Side-chain substitutions in a nanobody against an HNH endonuclease

Target, a bacterial HNH endonuclease or one domain of it: MAMARHKSRRDFLTGEDFLKAEREKARKLRQTKWWRRKCASGICYYCGRKFKPSELTMDHLIPLAQGGKSVRENLVPACKECNNKKKYLMPWEWDEYLARLKGGTNES

Starting nanobody binder, numbered sequentially along the chain: QVQLQESGGGLVQPGGSLRLSCAASGDISSLLGMGWYRQSPGKQRELVATIFSSGGANHVYSVKGRFTISRENAKNAWYLQMNSLKPEDTGVYYCHAIHRSGRNSWGQGTQVTVSS

Co-folded model of the target and the binder:
């Protein structure tokens, strides 16, 4: 019985639920001074437009679903519009959207 | 404008090893992270491992302890060392990169077949 339970993915998923752990890390990072300072300029990472700091969302450059971690190098402030477009556009539409922004708002 | 090229795939027996290589060319300074995905017959493409430009690595549970992602900055390359291979690891392995802009780059894929 113990050997069958060791073969069960329940034990691994319970102790190693990547998505749950990374979401909790993100939640804690949102409460830090580091994140507040990162949002302080109000600048969306993707479009470069200015918003109130409270209007910026925490976006994972490499999404959690793709194995992205909740670490500072993977976390950027994004406005609701860009966050939604990244989630819902087809990959080529997203890349086209970003290209249009680069042509109009210089990302560097 | 990053081009990715995989190599190192092939046929191997269960328990064997393979090392996949991905060479990047073009505007590589824009890359935030790199990784490997795979697609098994009849399944969707799935993540295998990622490595950030800062050196942090992540592996999915099913390959942890058997596969290791690494990078060689001097050659603009990253690797997937695959040990203790199982038939379920059979599939096309794709090199992947994500730009700091949020854009994606993919290689064309290299076949890995684990069969006796």
């Amino acid at each position: 019985m113990a050997m069958a339970r060791h073969k069960s993915r329940r034990d691994f998923l319970t102790g190693e639920d990547f998505l749950k752990a990374e979401r909790e890390k993100a939640r804690k990072l949102r409460q830090t001074k580091w994140w507040r300072r990162k949002c302080a300029s109000g600048i969306c990472y993707y479009c470069g437009r200015k918003f109130k700091p409270s209007e910026l969302t925490m976006d994972h450059l490499i999404p959690l679903a793709q194995g992205g971690k909740s670490v500072r190098e993977n976390l950027v402030p994004a406005c609701k519009e860009c966050n939604n477009k990244k989630k819902y556009l087809m990959p080529w539409e997203w890349d086209e959207y970003l290209a249009r922004l680069k042509g109009g708002t210089n990302e560097s | 404008q990053v081009q990715l090229q995989e190599s190192g795939g092939g046929l191997v027996q269960p328990g064997g090893s393979l090392r996949l290589s991905c060479a990047a060319s073009g505007d590589i300074s824009s890359l935030l992270g790199m990784g490997w995905y795979r697609q098994s017959p009849g399944k969707q493409r799935e993540l295998v491992a990622t490595i950030f430009s800062s050196g942090g690595a992540n592996h999915v549970y099913s390959v942890k302890g058997r596969f290791t992602i690494s990078r060689e900055n001097a050659k603009n390359a990253w690797y997937l060392q695959m040990n203790s291979l199982k038939p379920e690891d059979t599939g096309v392995y794709y090199c992947h990169a994500i730009h700091r802009s949020g854009r994606n780059s993919w290689g064309q894929g290299t076949q890995v077949t684990v069969s006796s």

Every structure here, and every gain, loss or lack of change in binding, was computed rather than measured.

The first mutant carried Ala57Lys in the binder's CDR2, where the alanine had no lasting contact with the target. The predicted binding verdict was steady. The lysine only brushed target Lys69, apparently too peripheral a contact to matter, and the starting design remained the running best.

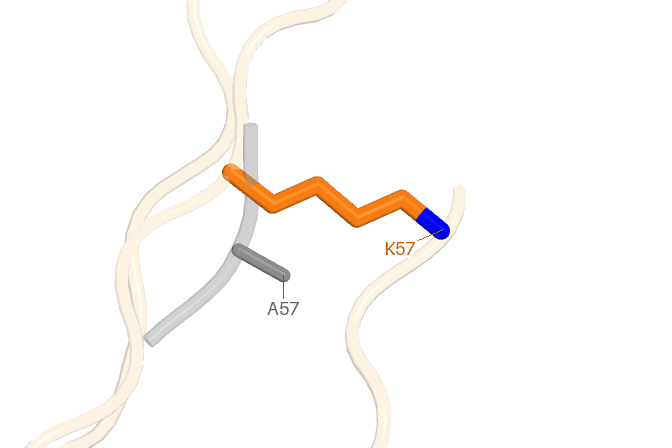
Ala57Lys with no target residue near enough to draw, in the close-up colours of gray for the old side chain, orange for the new and blue for the target. Here and below, any dashes link polar atoms that lie close in one sampled model; only those that persist from model to model count as bonds in the text.

Next came Thr50Ser + Arg103Phe + Asn104Ile. In CDR2, Thr50 grazed target Gln66 and Gly67; in CDR3, Arg103 lay against target Asp95 and Leu98, and Asn104 grazed Asp95. The predicted call was reduced binding, and the mutant was dropped. It could not be placed reliably on the target. Exchanging polar side chains for hydrophobic ones beside an aspartate may have been costly, but no substitution was isolated.

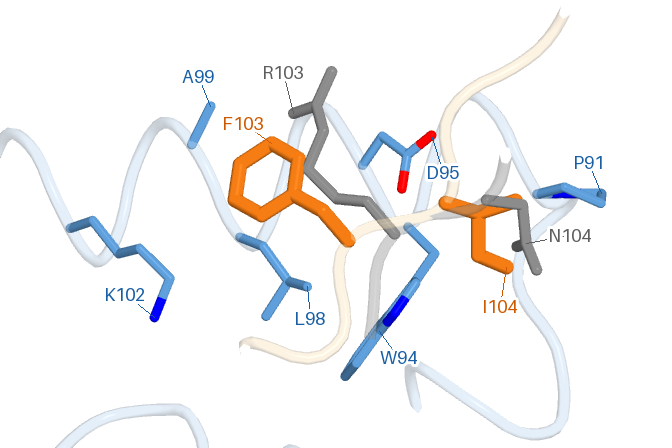
Arg103Phe + Asn104Ile with target Pro91, Trp94, Asp95 and Leu98.

Leu32Met changed a CDR1 residue that rested on target Leu61. The predicted outcome was essentially no change in affinity, so leucine stayed. Methionine made the same contact, suggesting that either hydrophobic side chain could cover this spot.

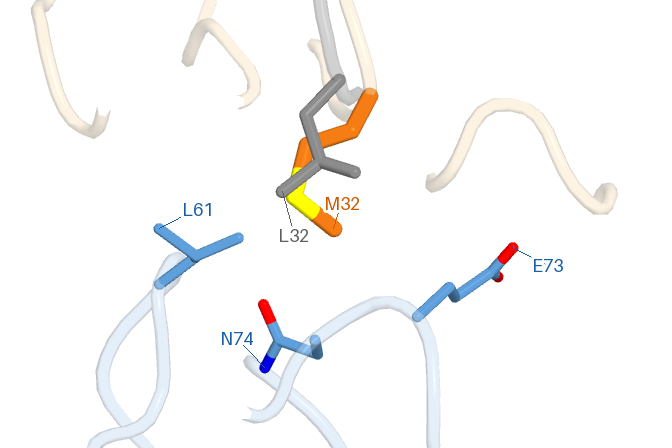
Leu32Met with target Leu61, Glu73 and Asn74.

Leu32Thr + Asn58Ala + Arg103Pro altered all three CDRs. Leu32 covered target Leu61, Asn58 skimmed target Phe18, Gly67 and Lys69, and Arg103 met target Asp95 and Leu98. Predicted binding worsened greatly, and the running best stood. No dependable pose emerged. Lost hydrophobic surface at 32 and a proline constraining CDR3 were both plausible causes.

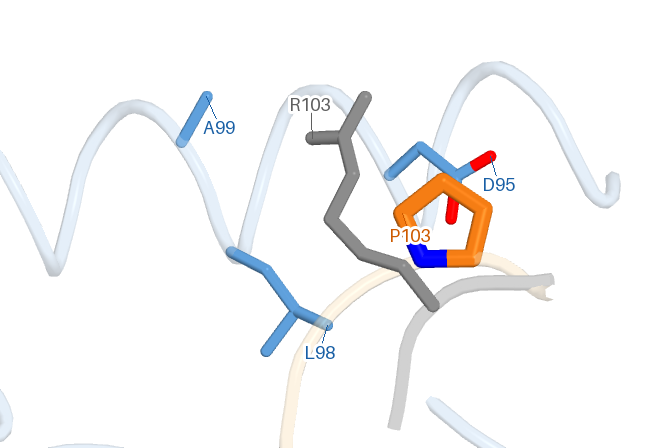
Arg103Pro laid onto the earlier design's pose, with target Asp95, Leu98 and Ala99.

Gly102Met added a side chain in CDR3, where the glycine backbone hydrogen-bonded to target Trp94. The call was weaker predicted binding, and glycine was retained. The mutant's placement was uncertain. The loop probably needed glycine's small size or backbone freedom to approach the tryptophan.

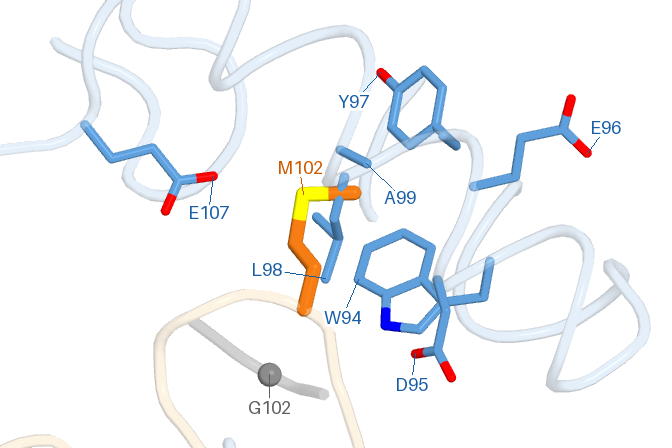
Gly102Met laid onto the earlier design's pose, with target Trp94, Asp95 and Leu98.

Asn58Gly removed the binder side chain that skimmed target Phe18, Gly67 and Lys69. Affinity was predicted to stay about level, and the substitution was not kept. Glycine made no lasting contact, so the asparagine had evidently contributed little.

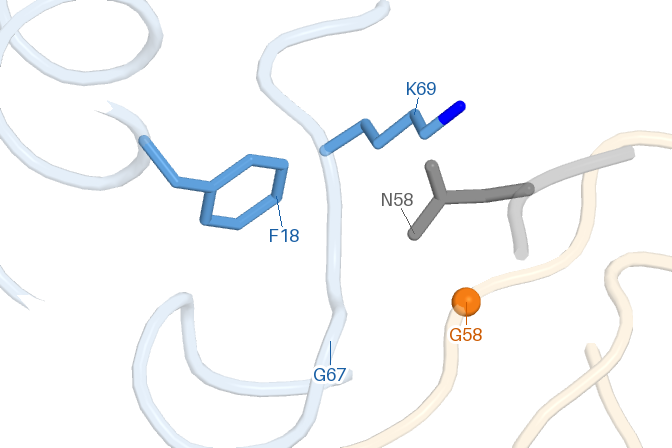
Asn58Gly with target Phe18, Gly67 and Lys69.

Phe52Thr shrank a CDR2 residue that pressed against target Ile62 and Glu73. Predicted binding improved greatly, and this mutant became the running best. Threonine still reached Ile62, but the whole nanobody shifted. Framework Tyr37 traded its hydrogen bond to target Gln66 for packing against target Pro91, while binder Asn104 settled against that proline and hydrogen-bonded to its backbone. The bulky ring had probably held the binder out of a better seat.

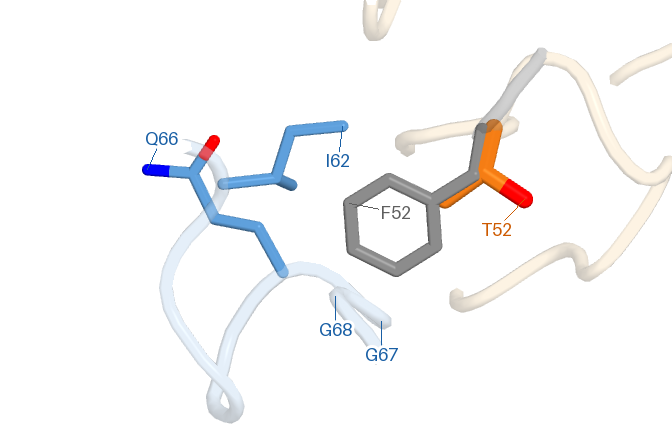
Phe52Thr with the old binder laid onto the new pose, showing target Ile62, Gln66, Gly67 and Gly68.

Leu31Ile + His99Leu + Arg103His followed. Leu31 in CDR1 and His99 in CDR3 had no persistent target contacts, and Arg103 now only grazed target Asp95 and Leu98. The predicted call was enhanced binding, and all three substitutions entered the running best. His103 packed against Leu98, while Ile31 and Leu99 stayed off the target. A compact ring may have suited the leucine better than a long charged chain, although indirect effects of the other two could not be excluded.

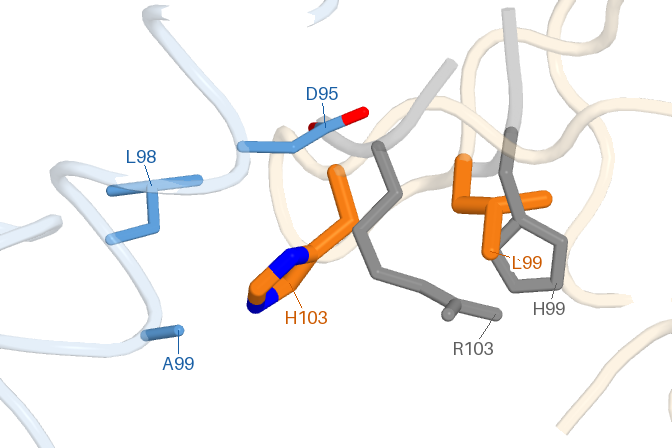
Arg103His + His99Leu with target Asp95, Leu98 and Ala99.

Ser54Asp + Gly56Ser + Asn58Phe reworked CDR2. Ser54 and Gly56 made no steady contact, and Asn58 now leaned on target Phe12. The predicted outcome was a gain of affinity, making this the running best. Asp54 formed a salt bridge with target Lys69, Ser56 hydrogen-bonded to the same lysine, and Phe58 spread over target Leu13, Thr14, Phe18 and Gly67. The gain plausibly came from giving the lysine polar partners and covering the largely nonpolar patch beside it, in unknown proportions.

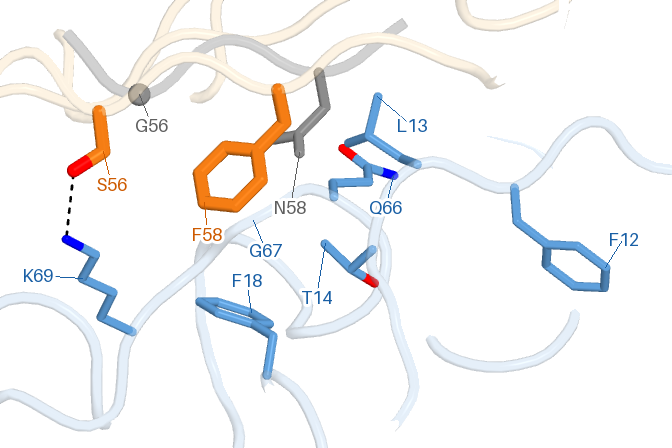
Asn58Phe + Gly56Ser with target Leu13, Thr14, Phe18, Gly67 and Lys69.

In Leu32Ile + Thr52Ser + Asp54His, the original leucine covered target Leu61 and Ile62, the threonine brushed target Gly67, and the aspartate paired with target Lys69. Modelled binding worsened sharply, and none was kept. Ile32 preserved the packing, but Ser52 and His54 made no lasting contact. Framework Trp106 also left target Trp92, though binder Phe58 gained target Gln66. The broken salt bridge was a likely contributor.

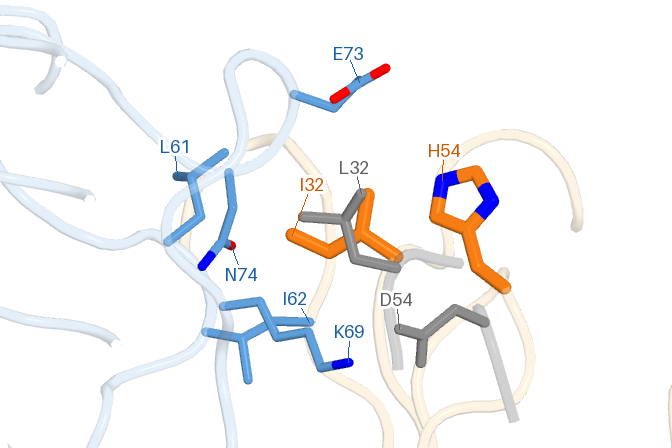
Leu32Ile + Asp54His with target Leu61, Ile62, Lys69 and Glu73.

Phe58Ala + His103Gly + Asn104Ser shortened three side chains. Phe58 covered the patch around target Leu13 and Phe18, His103 touched target Leu98, and Asn104 packed and hydrogen-bonded with target Pro91 and Asp95. The predicted call was reduced binding, leaving the running best unchanged. Ala58 reached only Leu13, Gly103 merely skimmed the target helix, and Ser104 kept the bonds to Asp95 but lost Pro91. Thinner packing across these sites probably explained the decline.

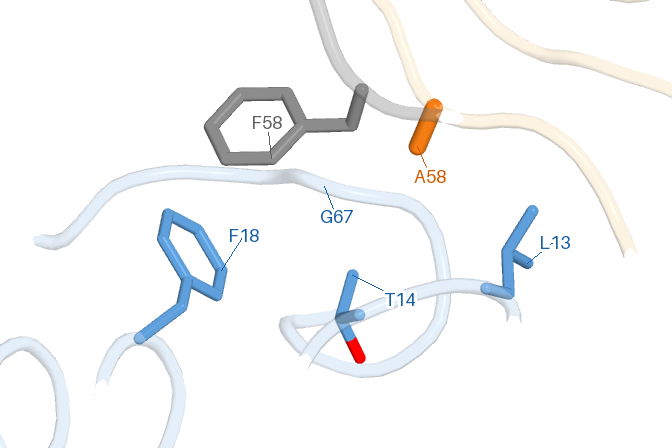
Phe58Ala with target Leu13, Thr14, Phe18 and Gly67.

Phe58Leu + Ser101Phe + Asn104Tyr again changed the ring on the target's Leu13 patch and the asparagine bonded to target Pro91 and Asp95, along with a CDR3 serine that grazed target Tyr45 and Tyr46. A large loss of affinity was predicted, and the mutant was set aside. Leu58 touched target Phe12, Leu13 and Gly67. Tyr104 packed against target Pro91 and Trp94 but kept only its backbone hydrogen bond to Asp95. The backbone bond to Tyr45 passed from binder Arg100 to Phe101, and binder His103 bonded to target Lys102. These new contacts apparently did not repay the loss of asparagine's polar fit.

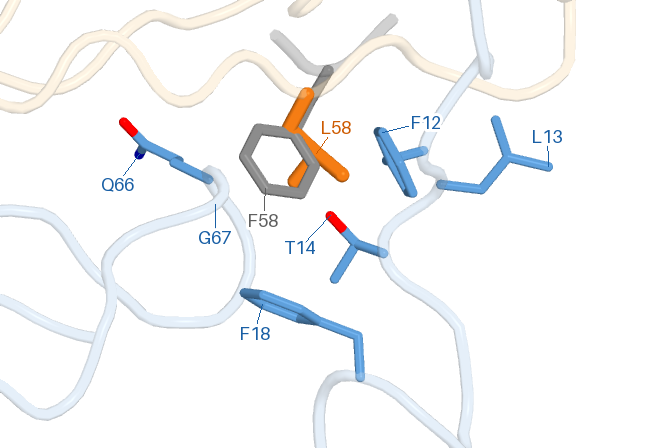
Phe58Leu with target Phe12, Leu13, Thr14, Phe18 and Gly67.

Thr50Asp + Phe58Tyr + Gly102Leu came next. Thr50 now sat against target Leu13 and Gln66 and hydrogen-bonded to the latter's backbone, Phe58 covered the neighbouring patch, and Gly102 bonded to target Trp94. The verdict was much worse predicted binding, so nothing carried forward. No trustworthy pose was found. A side chain at 102 had been enough to do this before, and burying a charge beside Leu13 may have added to the cost.

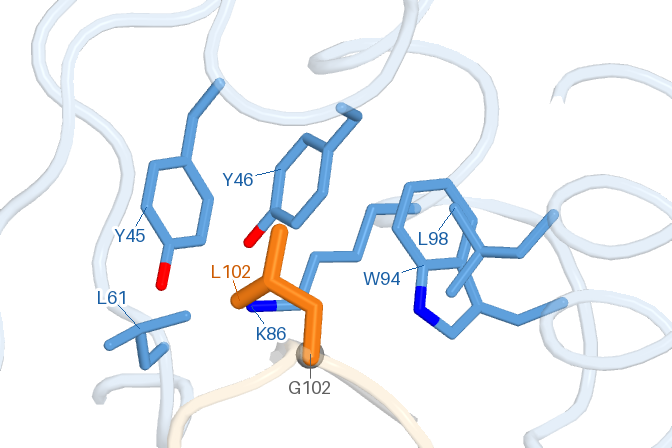
Gly102Leu laid onto the earlier design's pose, with target Tyr45, Tyr46, Trp94 and Leu98.

Phe58Arg + Gly102Thr + Asn104Asp replaced the binder's contacts with the target's Leu13 patch, with its Trp94, and with its Pro91 and Asp95, respectively. The predicted call was greatly reduced binding, and the running best held. Again the pose was unresolved. Besides losing the glycine, this mutant would have put arginine near target Lys69 and aspartate near target Asp95, both potentially repulsive pairings.

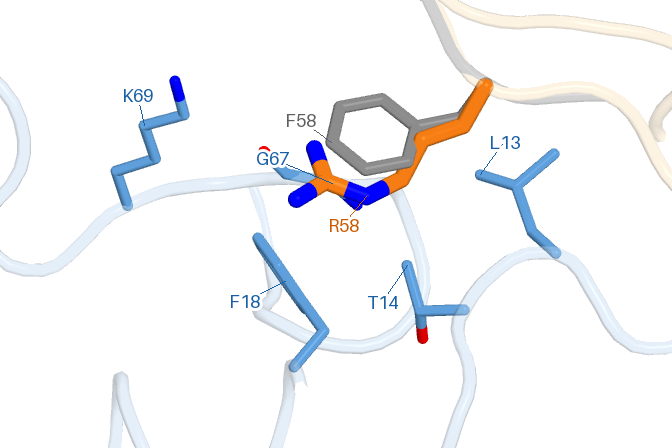
Phe58Arg laid onto the earlier design's pose, with target Leu13, Phe18, Gly67 and Lys69.

Leu32Ile + Asp54Asn + Ser101Gln changed the leucine on target Leu61 and Ile62, the aspartate paired with target Lys69, and the serine grazing target Tyr45 and Tyr46. The predicted outcome was a steep loss of affinity, and the mutant was discarded. Ile32 kept only Leu61, Asn54 held no contact, and Gln101 touched the target only lightly, although framework Tyr61 picked up target Phe12. Asparagine resembles aspartate in shape, so the missing charge was a reasonable suspect, alongside the reduced packing at 32.

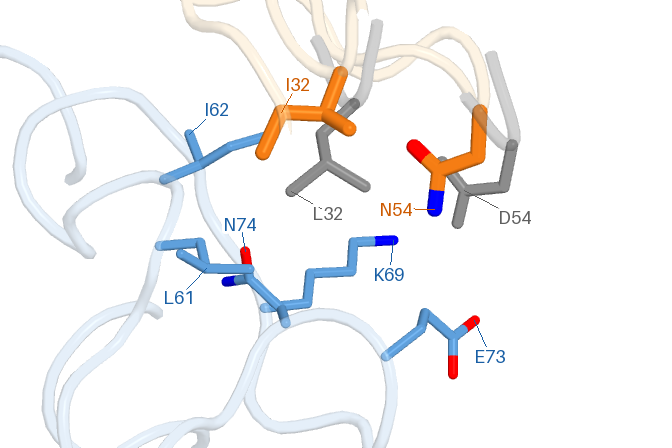
Leu32Ile + Asp54Asn with target Leu61, Ile62, Lys69 and Glu73.

Ser56Leu replaced the CDR2 hydroxyl that hydrogen-bonded to target Lys69. Predicted binding worsened, and serine stayed. Leucine packed against target Phe18 and Lys69, and binder Phe58 gained target Gln66, but the hydrogen bond was gone. This single substitution suggested that a small polar partner served the lysine better than extra hydrophobic contact.

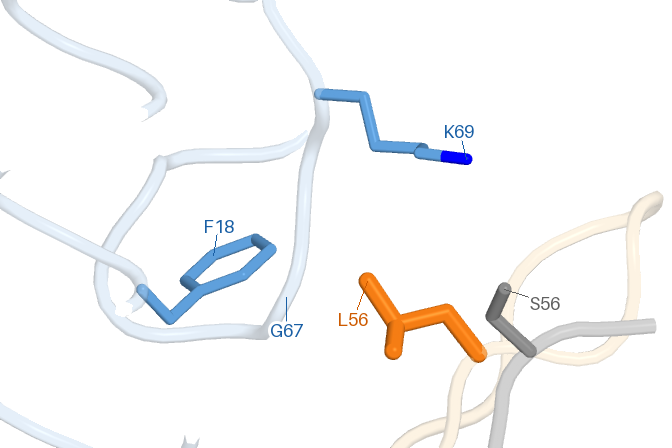
Ser56Leu with target Phe18, Gly67 and Lys69.

Ser53Arg + Phe58Leu + Arg100Tyr involved a CDR2 serine with no steady contact, the ring on the target's Leu13 patch, and a CDR3 arginine whose backbone bonded to target Tyr45. The predicted call was little effect on binding, and the running best was retained. Leu58 covered only target Leu13 and Gly67, and binder Tyr37 lost target Pro91. However, Tyr100 kept the backbone bond and added a hydrogen bond to target Glu73, which binder Leu32 also packed against and Arg53 brushed. Gains and losses may have cancelled.

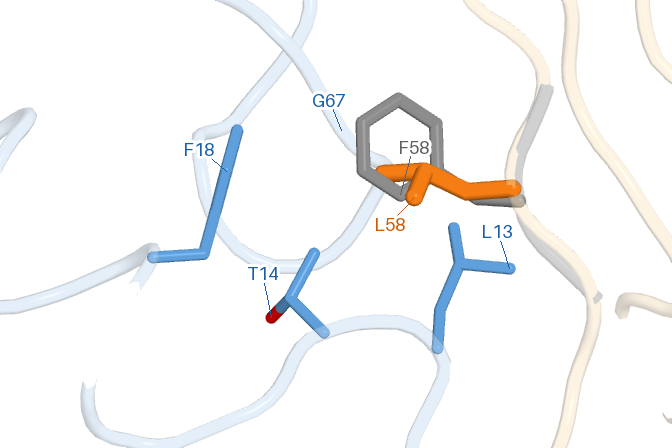
Phe58Leu with target Leu13, Thr14, Phe18 and Gly67.

Leu32Pro + Asp54Ser + Phe58Gln altered the binder residues on target Leu61 and Ile62, on target Lys69, and on the Leu13 patch. Predicted affinity fell heavily, and none was adopted. Pro32 kept both packing partners, but Ser54 lost the salt bridge. Gln58 hydrogen-bonded to the backbone of target Thr14 and met target Gln66 and Gly67, while leaving Leu13 and Phe18. Binder Trp106 also lost target Trp92. Giving up both the charge pair and the hydrophobic cover probably outweighed the new bond.

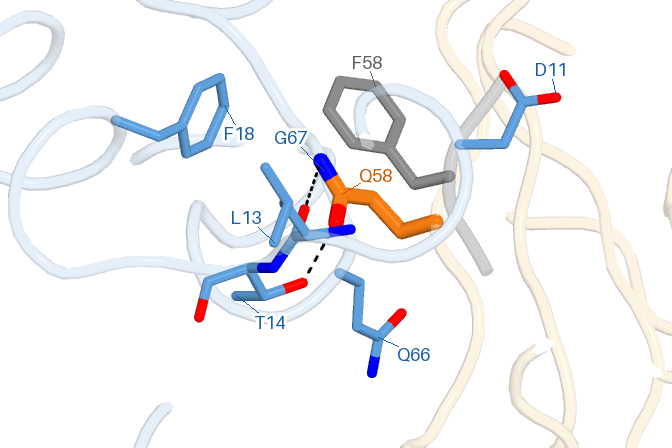
Phe58Gln with target Leu13, Thr14, Phe18, Gln66 and Gly67.

The best design overall was therefore Leu31Ile + Phe52Thr + Ser54Asp + Gly56Ser + Asn58Phe + His99Leu + Arg103His, with a confidently modelled interface and far better predicted binding than the start.

Its sequence was: QVQLQESGGGLVQPGGSLRLSCAASGDISSILGMGWYRQSPGKQRELVATITSDGSAFHVYSVKGRFTISRENAKNAWYLQMNSLKPEDTGVYYCHAILRSGHNSWGQGTQVTVSS

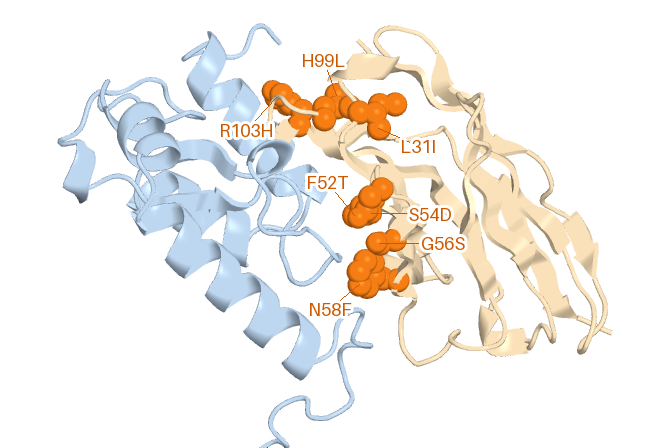
The whole final complex, with the target pale blue, the binder pale orange and the side chains that differ from the start as orange spheres.

In CDR2, the predictions favored threonine over a bulky ring at 52, aspartate at 54 and serine at 56 facing target Lys69, and phenylalanine at 58 over target Leu13 and Phe18. Leucine at 58 was tolerated in one combination. Every replacement of Asp54 fared much worse, though each came with a change at 32.

In CDR3, they favored glycine at 102 against target Trp94, histidine at 103 on target Leu98, and asparagine at 104 bonding to target Pro91 and Asp95, with the backbone at 100 meeting target Tyr45. Binder Leu32 and Ile98 supplied hydrophobic cover for the target's Leu61 and Ile62 patch, and Thr50 bonded to target Gln66. Framework Tyr37, Arg45 and Trp106 packed around target Pro91 and Trp92, and framework Leu47 and Val60 around target Leu13.

The predictions argued against adding a side chain at 102 or putting a large hydrophobic one at 56 and, less directly, against removing the charge at 54, stripping the nonpolar cover at 58 or replacing the asparagine at 104.